# Minibinder mutants against a Bacillota family 2 glycosyl transferase

Target, glycosyl transferase family 2 from Bacillota: MKLGISVICSTNKTGMLENIIENFISQEYELKELIIGLNYNVANLNNLFELILPHKNIQLYNLGNKKTLGQCLNFCVEKSKYPIIAKFDDDDYYAPLYLSDTIKSLSLENVGIVGKSCTFVYFIEKKLIGIKNMSMENKYVTRVAGSTLMFKKELFKQIRFQNVNLGEDIKFCNDCLKIGYKIYSTNKYHYVYVRNKRNKHTWKIGNEYIMKQCSFLSRTEDYKKYIENSVNKTKKTYL

Starting binder: EKRLPGQRLFRIHWVFDDPTPEQEKAIRRFKAEFAEEMREITRDYIRRKGKKARFRISLTRKGNKMMISIIFIVQL

Predicted starting complex, target first:
């Protein structure tokens, strides 16, 4: 476990920096860095420094509002220094054991990408937690959720994220398979796809579509207690 | 720049693609404006925290890109 992980995160939404930074600093993984690509026009230097000053190993790039998501992600990868890249989304939740648990599967023979094809989903307005794509854990797949991509940086010798705002993850997974690497879906733990942080009318329509793909667990105010896999943690259960 | 014991470096960058000559003039003005803002931020940090701080600002060109880089160096 001495491989460094470069976490990359691009956002075109103002106000996401605190969530992005919290997801990064909370990771129980020593050798890490965060590279943030801001895909909007930034106006205030003091606010940026106030957010990053308490933390180490964070780089922030103001990329403007004219790049695609794929271009921003490619830029972040090119600025990374570690051999492993982990892609975070700006508005999801990544629990403290996410990186340390996920990276284990990159040691599997001929695996170029790991991530999650089965994920927890939390619907904020309804206070509901569910599981999307039940049974897609711990198996070789052709695709993982783009918010959960973790891969070997060496893939960038041959492939890049496509210059698009949507589907960059799908194309990247397809390209990985075409050059002879495998893709592995890990367990569902330590990550939550979070819904309804924005325009509730638009999200409500999309939310019903996503809800049809979920097996629901519970109504809760605290989704974080559901997503940690204590069976596989190094944290001691008291006997 | 090398970090002295107890110091931390923070980096923020602006990336500009394919600037026209007129846009290059604007970018150089942004650099000057950012430097003024950083002088104020640095002075305010020293006053509020009672600790040393300084900054560096640079403008680089690589191919068809220009980049303004700000390094803020503080004692925590």
């Amino acid at each position: 476990m001495k491989l460094g992980i470069s976490v990359i995160c691009s956002t075109n939404k103002t106000g996401m920096l605190e969530n992005i930074i919290e997801n990064f600093i909370s990771q129980e993984y020593e050798l890490k860095e965060l590279i943030i690509g801001l895909n909007y026009n930034v106006a205030n230097l003091n606010n940026l420094f106030e957010l990053i000053l308490p933390h180490k190993n964070i780089q922030l790039y103001n990329l403007g509002n004219k790049k695609t998501l794929g271009q921003c992600l490619n830029f972040c990868v090119e600025k990374s220094k570690y051999p492993i890249i982990a892609k975070f989304d700006d508005d999801d939740y990544y629990a403290p054991l996410y990186l340390s648990d996920t990276i284990k599967s990159l040691s599997l023979e001929n695996v170029g990408i790991v991530g999650k094809s089965c994920t927890f989903v939390y619907f904020i307005e309804k206070k509901l937690i569910g599981i999307k794509n039940m049974s897609m854990e711990n198996k070789y797949v052709t695709r993982v959720a783009g918010s959960t991509l973790m891969f070997k940086k060496e893939l960038f010798k041959q492939i890049r994220f496509q210059n698009v705002n949507l589907g960059e993850d799908i194309k990247f997974c397809n390209d990985c398979l075409k050059i002879g690497y495998k893709i592995y879906s890990t367990n569902k733990y330590h990550y939550v796809y979070v819904r309804n942080k924005r325009n509730k009318h638009t999200w409500k329509i999309g939310n019903e579509y996503i809800m049809k793909q979920c097996s629901f667990l519970s109504r809760t105010e605290d989704y974080k207690k559901y997503i940690e896999n204590s069976v596989n943690k190094t944290k001691k259960t008291y006997l | 720049e090398k970090r002295l014991p107890g110091q931390r470096l923070f980096r923020i960058h602006w990336v500009f693609d394919d600037p026209t000559p007129e846009q290059e003039k604007a970018i150089r003005r942004f650099k000057a404006e950012f430097a003024e803002e950083m002088r104020e931020i640095t002075r305010d940090y020293i006053r509020r925290k009672g600790k040393k701080a300084r900054f560096r600002i640079s403008l680089t060109r690589k191919g068809n890109k220009m980049m303004i880089s700000i390094i803020f160096i503080v004692q925590l």

All structures and binding effects described here were computed, not measured.

## 1. Binder positions 12 and 17

Changing isoleucine 12 to arginine and aspartate 17 to glutamate likely made binding far worse than in the starting binder, which remained the template. Binder Ile12 had rested against target Leu48, Phe49, Ile52 and Leu60, while binder Asp17 formed a salt bridge with target Lys67. The mutant could not be placed reliably, perhaps because burying a charge among hydrophobic residues is costly.

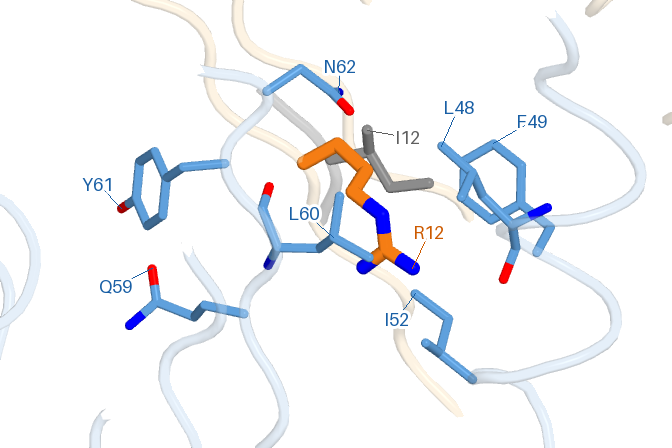
Isoleucine 12 (gray) to arginine (orange), overlaid on the template pose, with target residues including Leu48, Phe49, Ile52 and Leu60 in blue. These views use one predicted model apiece and draw its polar contacts as dashes; only those that persist from model to model count as bonds in the text.

## 2. Binder positions 15 and 72

For binding, valine 15 to alanine with phenylalanine 72 to leucine was predicted to be detrimental. Binder Val15 had contacted target Leu63 and Phe75, and binder Phe72 had contacted target Phe49 and Leu53. No dependable pose emerged; the smaller side chains may have left these patches underfilled.

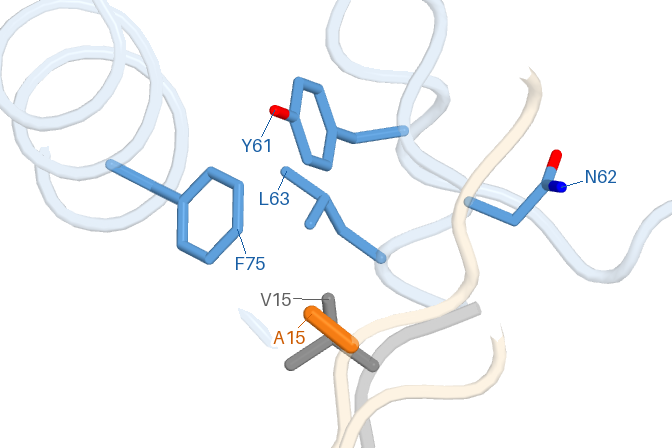
Valine 15 to alanine, with target Leu63 and Phe75.

## 3. Binder positions 12 and 17

After isoleucine 12 to tryptophan and aspartate 17 to tyrosine, predicted affinity was greatly reduced. The binding mode was uncertain. Tryptophan, although hydrophobic, may have been too bulky, and tyrosine lacked the charge to pair with target Lys67.

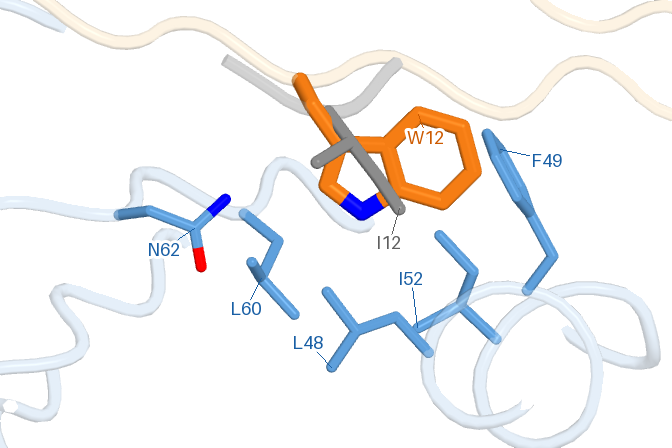
Isoleucine 12 to tryptophan, overlaid on the template pose, with target Leu48, Phe49, Ile52 and Leu60.

## 4. Binder positions 15 and 34

Per the model, valine 15 to lysine with phenylalanine 34 to serine probably impaired recognition. No reliable complex was obtained. Lysine may have suited the nonpolar target Leu63 and Phe75 poorly, while serine removed a ring that had touched target Leu45.

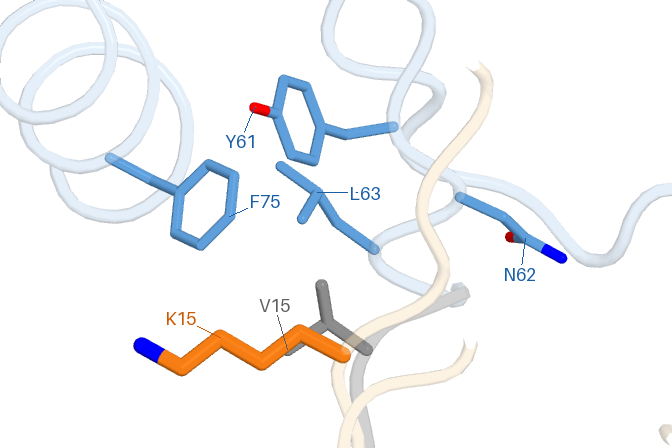
Valine 15 to lysine, with target Leu63 and Phe75.

## 5. Binder positions 34 and 48

Phenylalanine 34 to serine with arginine 48 to lysine gave essentially no change in predicted binding. Serine only grazed target Leu45, and neither residue at binder position 48 made steady contact. The ring thus seemed dispensable, implicating binder Lys15 in the preceding mutant.

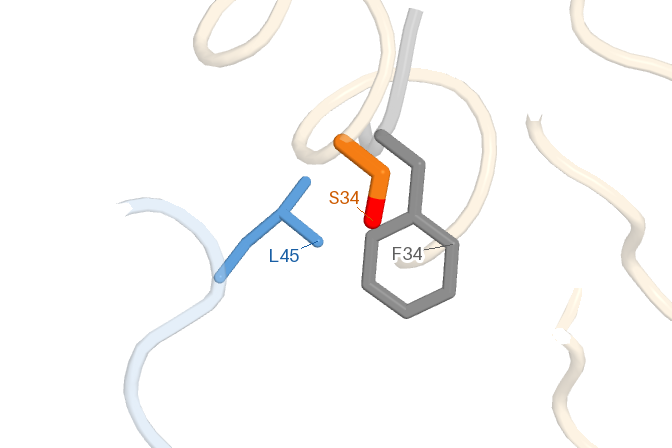
Phenylalanine 34 to serine, with target Leu45.

## 6. Binder positions 17 and 45

For binding, aspartate 17 to glutamate with tyrosine 45 to arginine was computed to be strongly detrimental. The mutant's placement was unresolved. Losing the aromatic contact with target Leu53, or lengthening the acid that paired with target Lys67, could have been responsible.

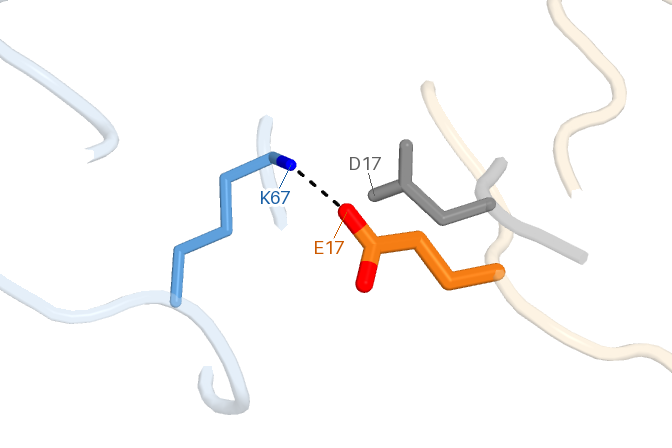
Aspartate 17 to glutamate, with target Lys67.

## 7. Binder positions 3 and 10

After arginine 3 to glutamate and phenylalanine 10 to valine, predicted affinity improved greatly, and this mutant became the template. Valine retained the contacts with target Phe49, Ile52 and Leu53, while binder Arg8 gained packing against target Leu53 and His55 and a hydrogen bond to the former's backbone. Binder position 3, previously without steady contact, now brushed target Lys56. Closer seating and better charge complementarity may both have contributed.

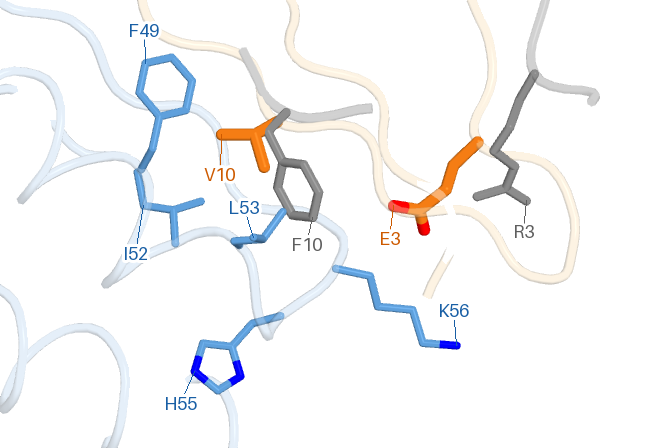
Phenylalanine 10 to valine and arginine 3 to glutamate, with target Phe49, Ile52, Leu53 and Lys56.

## 8. Binder positions 11 and 65

Per the model, arginine 11 to proline with lysine 65 to arginine probably enhanced recognition, and both changes were kept. Binder Lys65 had sat near the like-charged target Lys67; arginine instead lay against target Phe75 and formed a salt bridge with target Glu78, plausibly a better arrangement. Proline only skimmed target Ile58, Gln59 and Leu60, where binder Arg11 had hydrogen-bonded to Leu60 through the backbone. Binder Arg48 also gained a salt bridge with target Glu50.

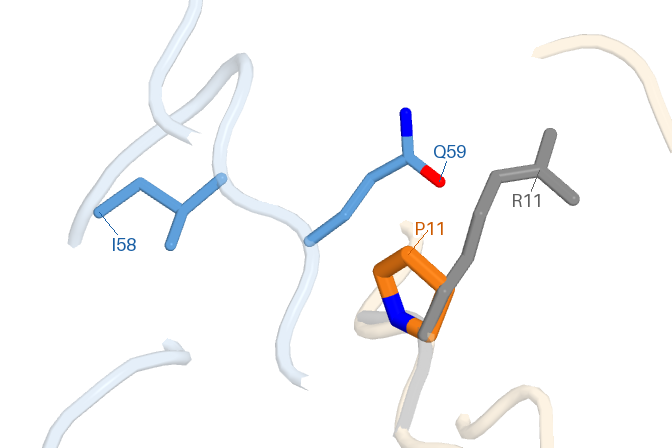
Arginine 11 to proline, with target Ile58 and Gln59.

## 9. Binder positions 10 and 72

Valine 10 to glutamate with phenylalanine 72 to leucine gave far worse predicted binding. No trustworthy pose resulted. A carboxylate was presumably ill suited to target Phe49, Ile52 and Leu53, although losing the binder's ring may also have mattered.

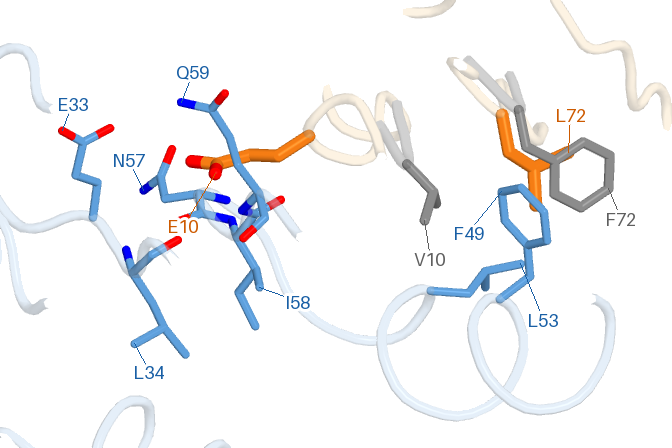
Valine 10 to glutamate and phenylalanine 72 to leucine, overlaid on the template pose, with target Phe49 and Leu53.

## 10. Binder positions 34 and 38

For binding, phenylalanine 34 to leucine with methionine 38 to serine was predicted to be beneficial, and both changes entered the template. Methionine had contacted target Leu45 and Phe49, whereas both new residues only grazed Leu45. Nearby packing shifted: binder Ile12 exchanged target Leu60 for Leu45, and binder Ile41 reached target Phe49 as binder Ile70 lost it. These mixed shifts did not clearly explain the gain.

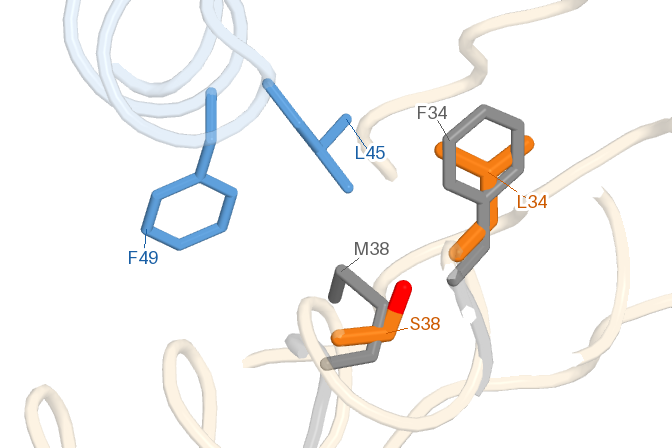
Methionine 38 to serine and phenylalanine 34 to leucine, with target Leu45 and Phe49.

## 11. Binder positions 37 and 76

After glutamate 37 to alanine and leucine 76 to isoleucine, predicted affinity was essentially unchanged, and the template stood. Alanine gave up most of an apparently dispensable contact with target Leu45. Binder position 76 had no steady partner before or after.

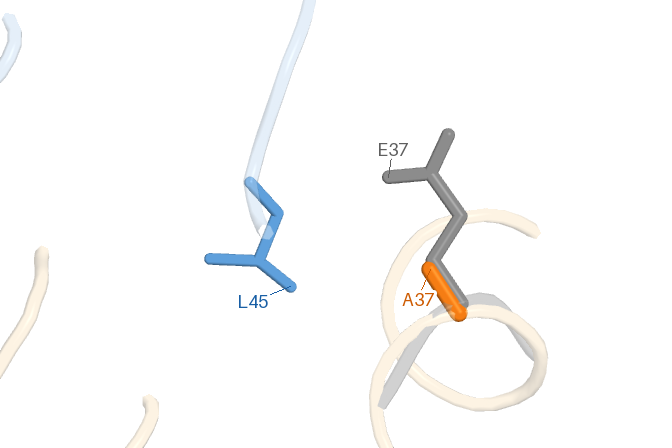
Glutamate 37 to alanine, with target Leu45.

## 12. Binder positions 11 and 45

Per the model, proline 11 to arginine with tyrosine 45 to tryptophan probably left recognition intact; neither was kept. Like proline in this template, arginine touched target Gln59 and made backbone contact with target Leu60. Tryptophan lost target Phe49 but still covered target Leu53, which binder Val74 now also reached.

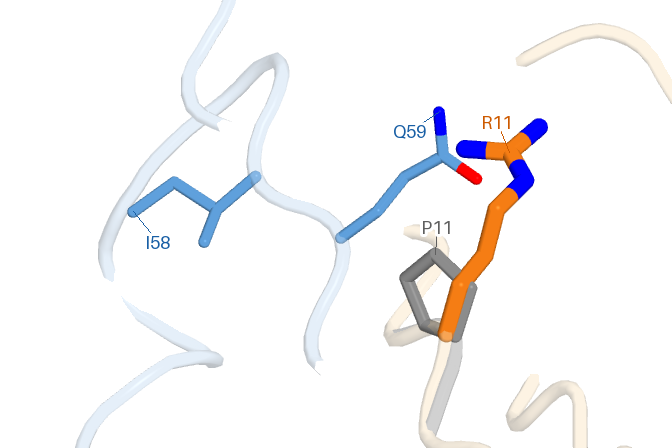
Proline 11 to arginine, with target Ile58 and Gln59.

## 13. Binder positions 11 and 43

Proline 11 to arginine with arginine 43 to glutamate left predicted binding about the same and was not carried forward. Binder position 11 kept its contacts, and position 43 had no steady ones. This tolerance suggested that binder Arg65 had mattered more than proline in mutant 8.

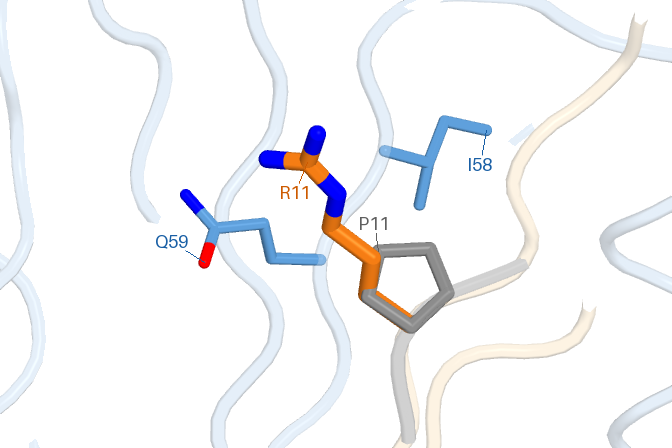
Proline 11 to arginine, with target Ile58 and Gln59.

## 14. Binder positions 8 and 14

For binding, arginine 8 to tryptophan with tryptophan 14 to histidine was computed to be detrimental. Binder Trp8 still touched target His55 and Lys56 but lacked arginine's hydrogen bonds to the target backbone at Leu53 and Pro54. Histidine gained a hydrogen bond to target Asn62 but no longer reached target Leu45. Either loss could have been responsible.

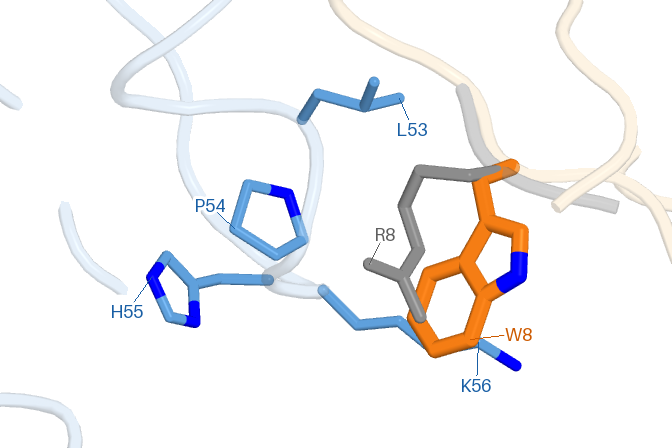
Arginine 8 to tryptophan, with target Leu53, Pro54, His55 and Lys56.

## 15. Binder positions 15 and 72

After valine 15 to tryptophan and phenylalanine 72 to leucine, predicted affinity was reduced. Tryptophan preserved valine's contacts, but binder Arg65 lost target Phe75 and Glu78, possibly through crowding. Leucine kept target Phe49 but lost target Leu45.

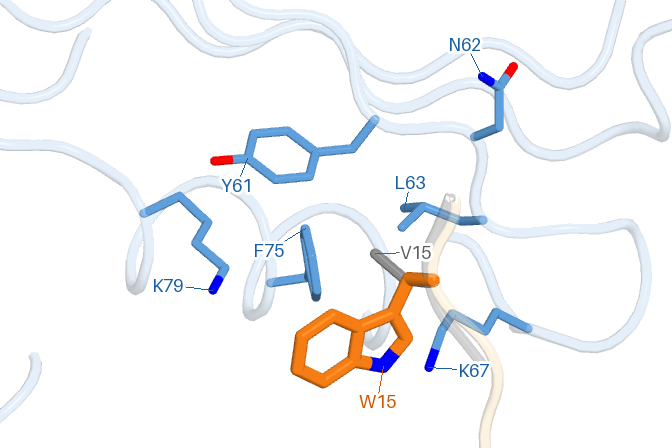
Valine 15 to tryptophan, with target Asn62, Leu63 and Phe75.

## Final design and target preferences

Mutant 10 was best overall and was predicted to bind far better than the start. It carried the changes to binder Glu3, Val10, Pro11, Leu34, Ser38 and Arg65.

Final binder: EKELPGQRLVPIHWVFDDPTPEQEKAIRRFKAELAEESREITRDYIRRKGKKARFRISLTRKGNRMMISIIFIVQL

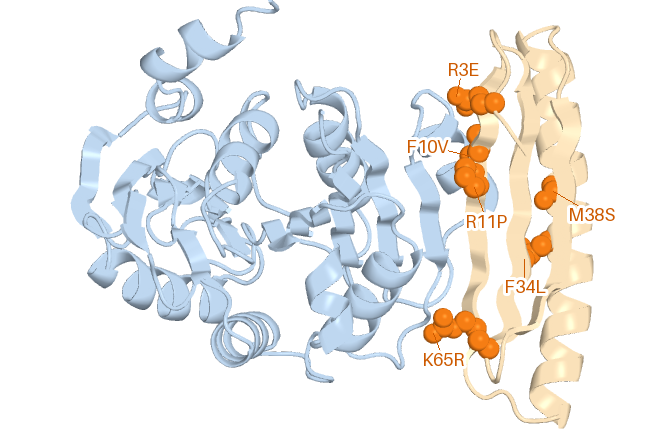
The final complex, with the target pale blue, the binder pale orange and side chains differing from the start as orange spheres.

The predictions favored a binder strand whose backbone, at positions 11, 13 and 15, paired with target Leu60 and Asn62. Because changes came in pairs, individual side-chain preferences remained inferences. Aliphatic binder Val10 and Ile12 suited the hydrophobic target face spanning Leu45 to Leu53, supported by aromatics at binder positions 14, 45 and 72, while binder Val15 suited target Leu63 and Phe75. Charges were favored at the edges: binder Arg8 against the target backbone, and binder Asp17, Arg48 and Arg65 opposite target Lys67, Glu50 and Glu78, respectively.

Binder positions 11, 34, 37 and 38 tolerated substitution. The predictions disfavored mutants that put charge at binder positions 10, 12, 15 or 45, placed tryptophan at 8, 12 or 15, shrank Trp14, Val15 or Phe72, or replaced Asp17.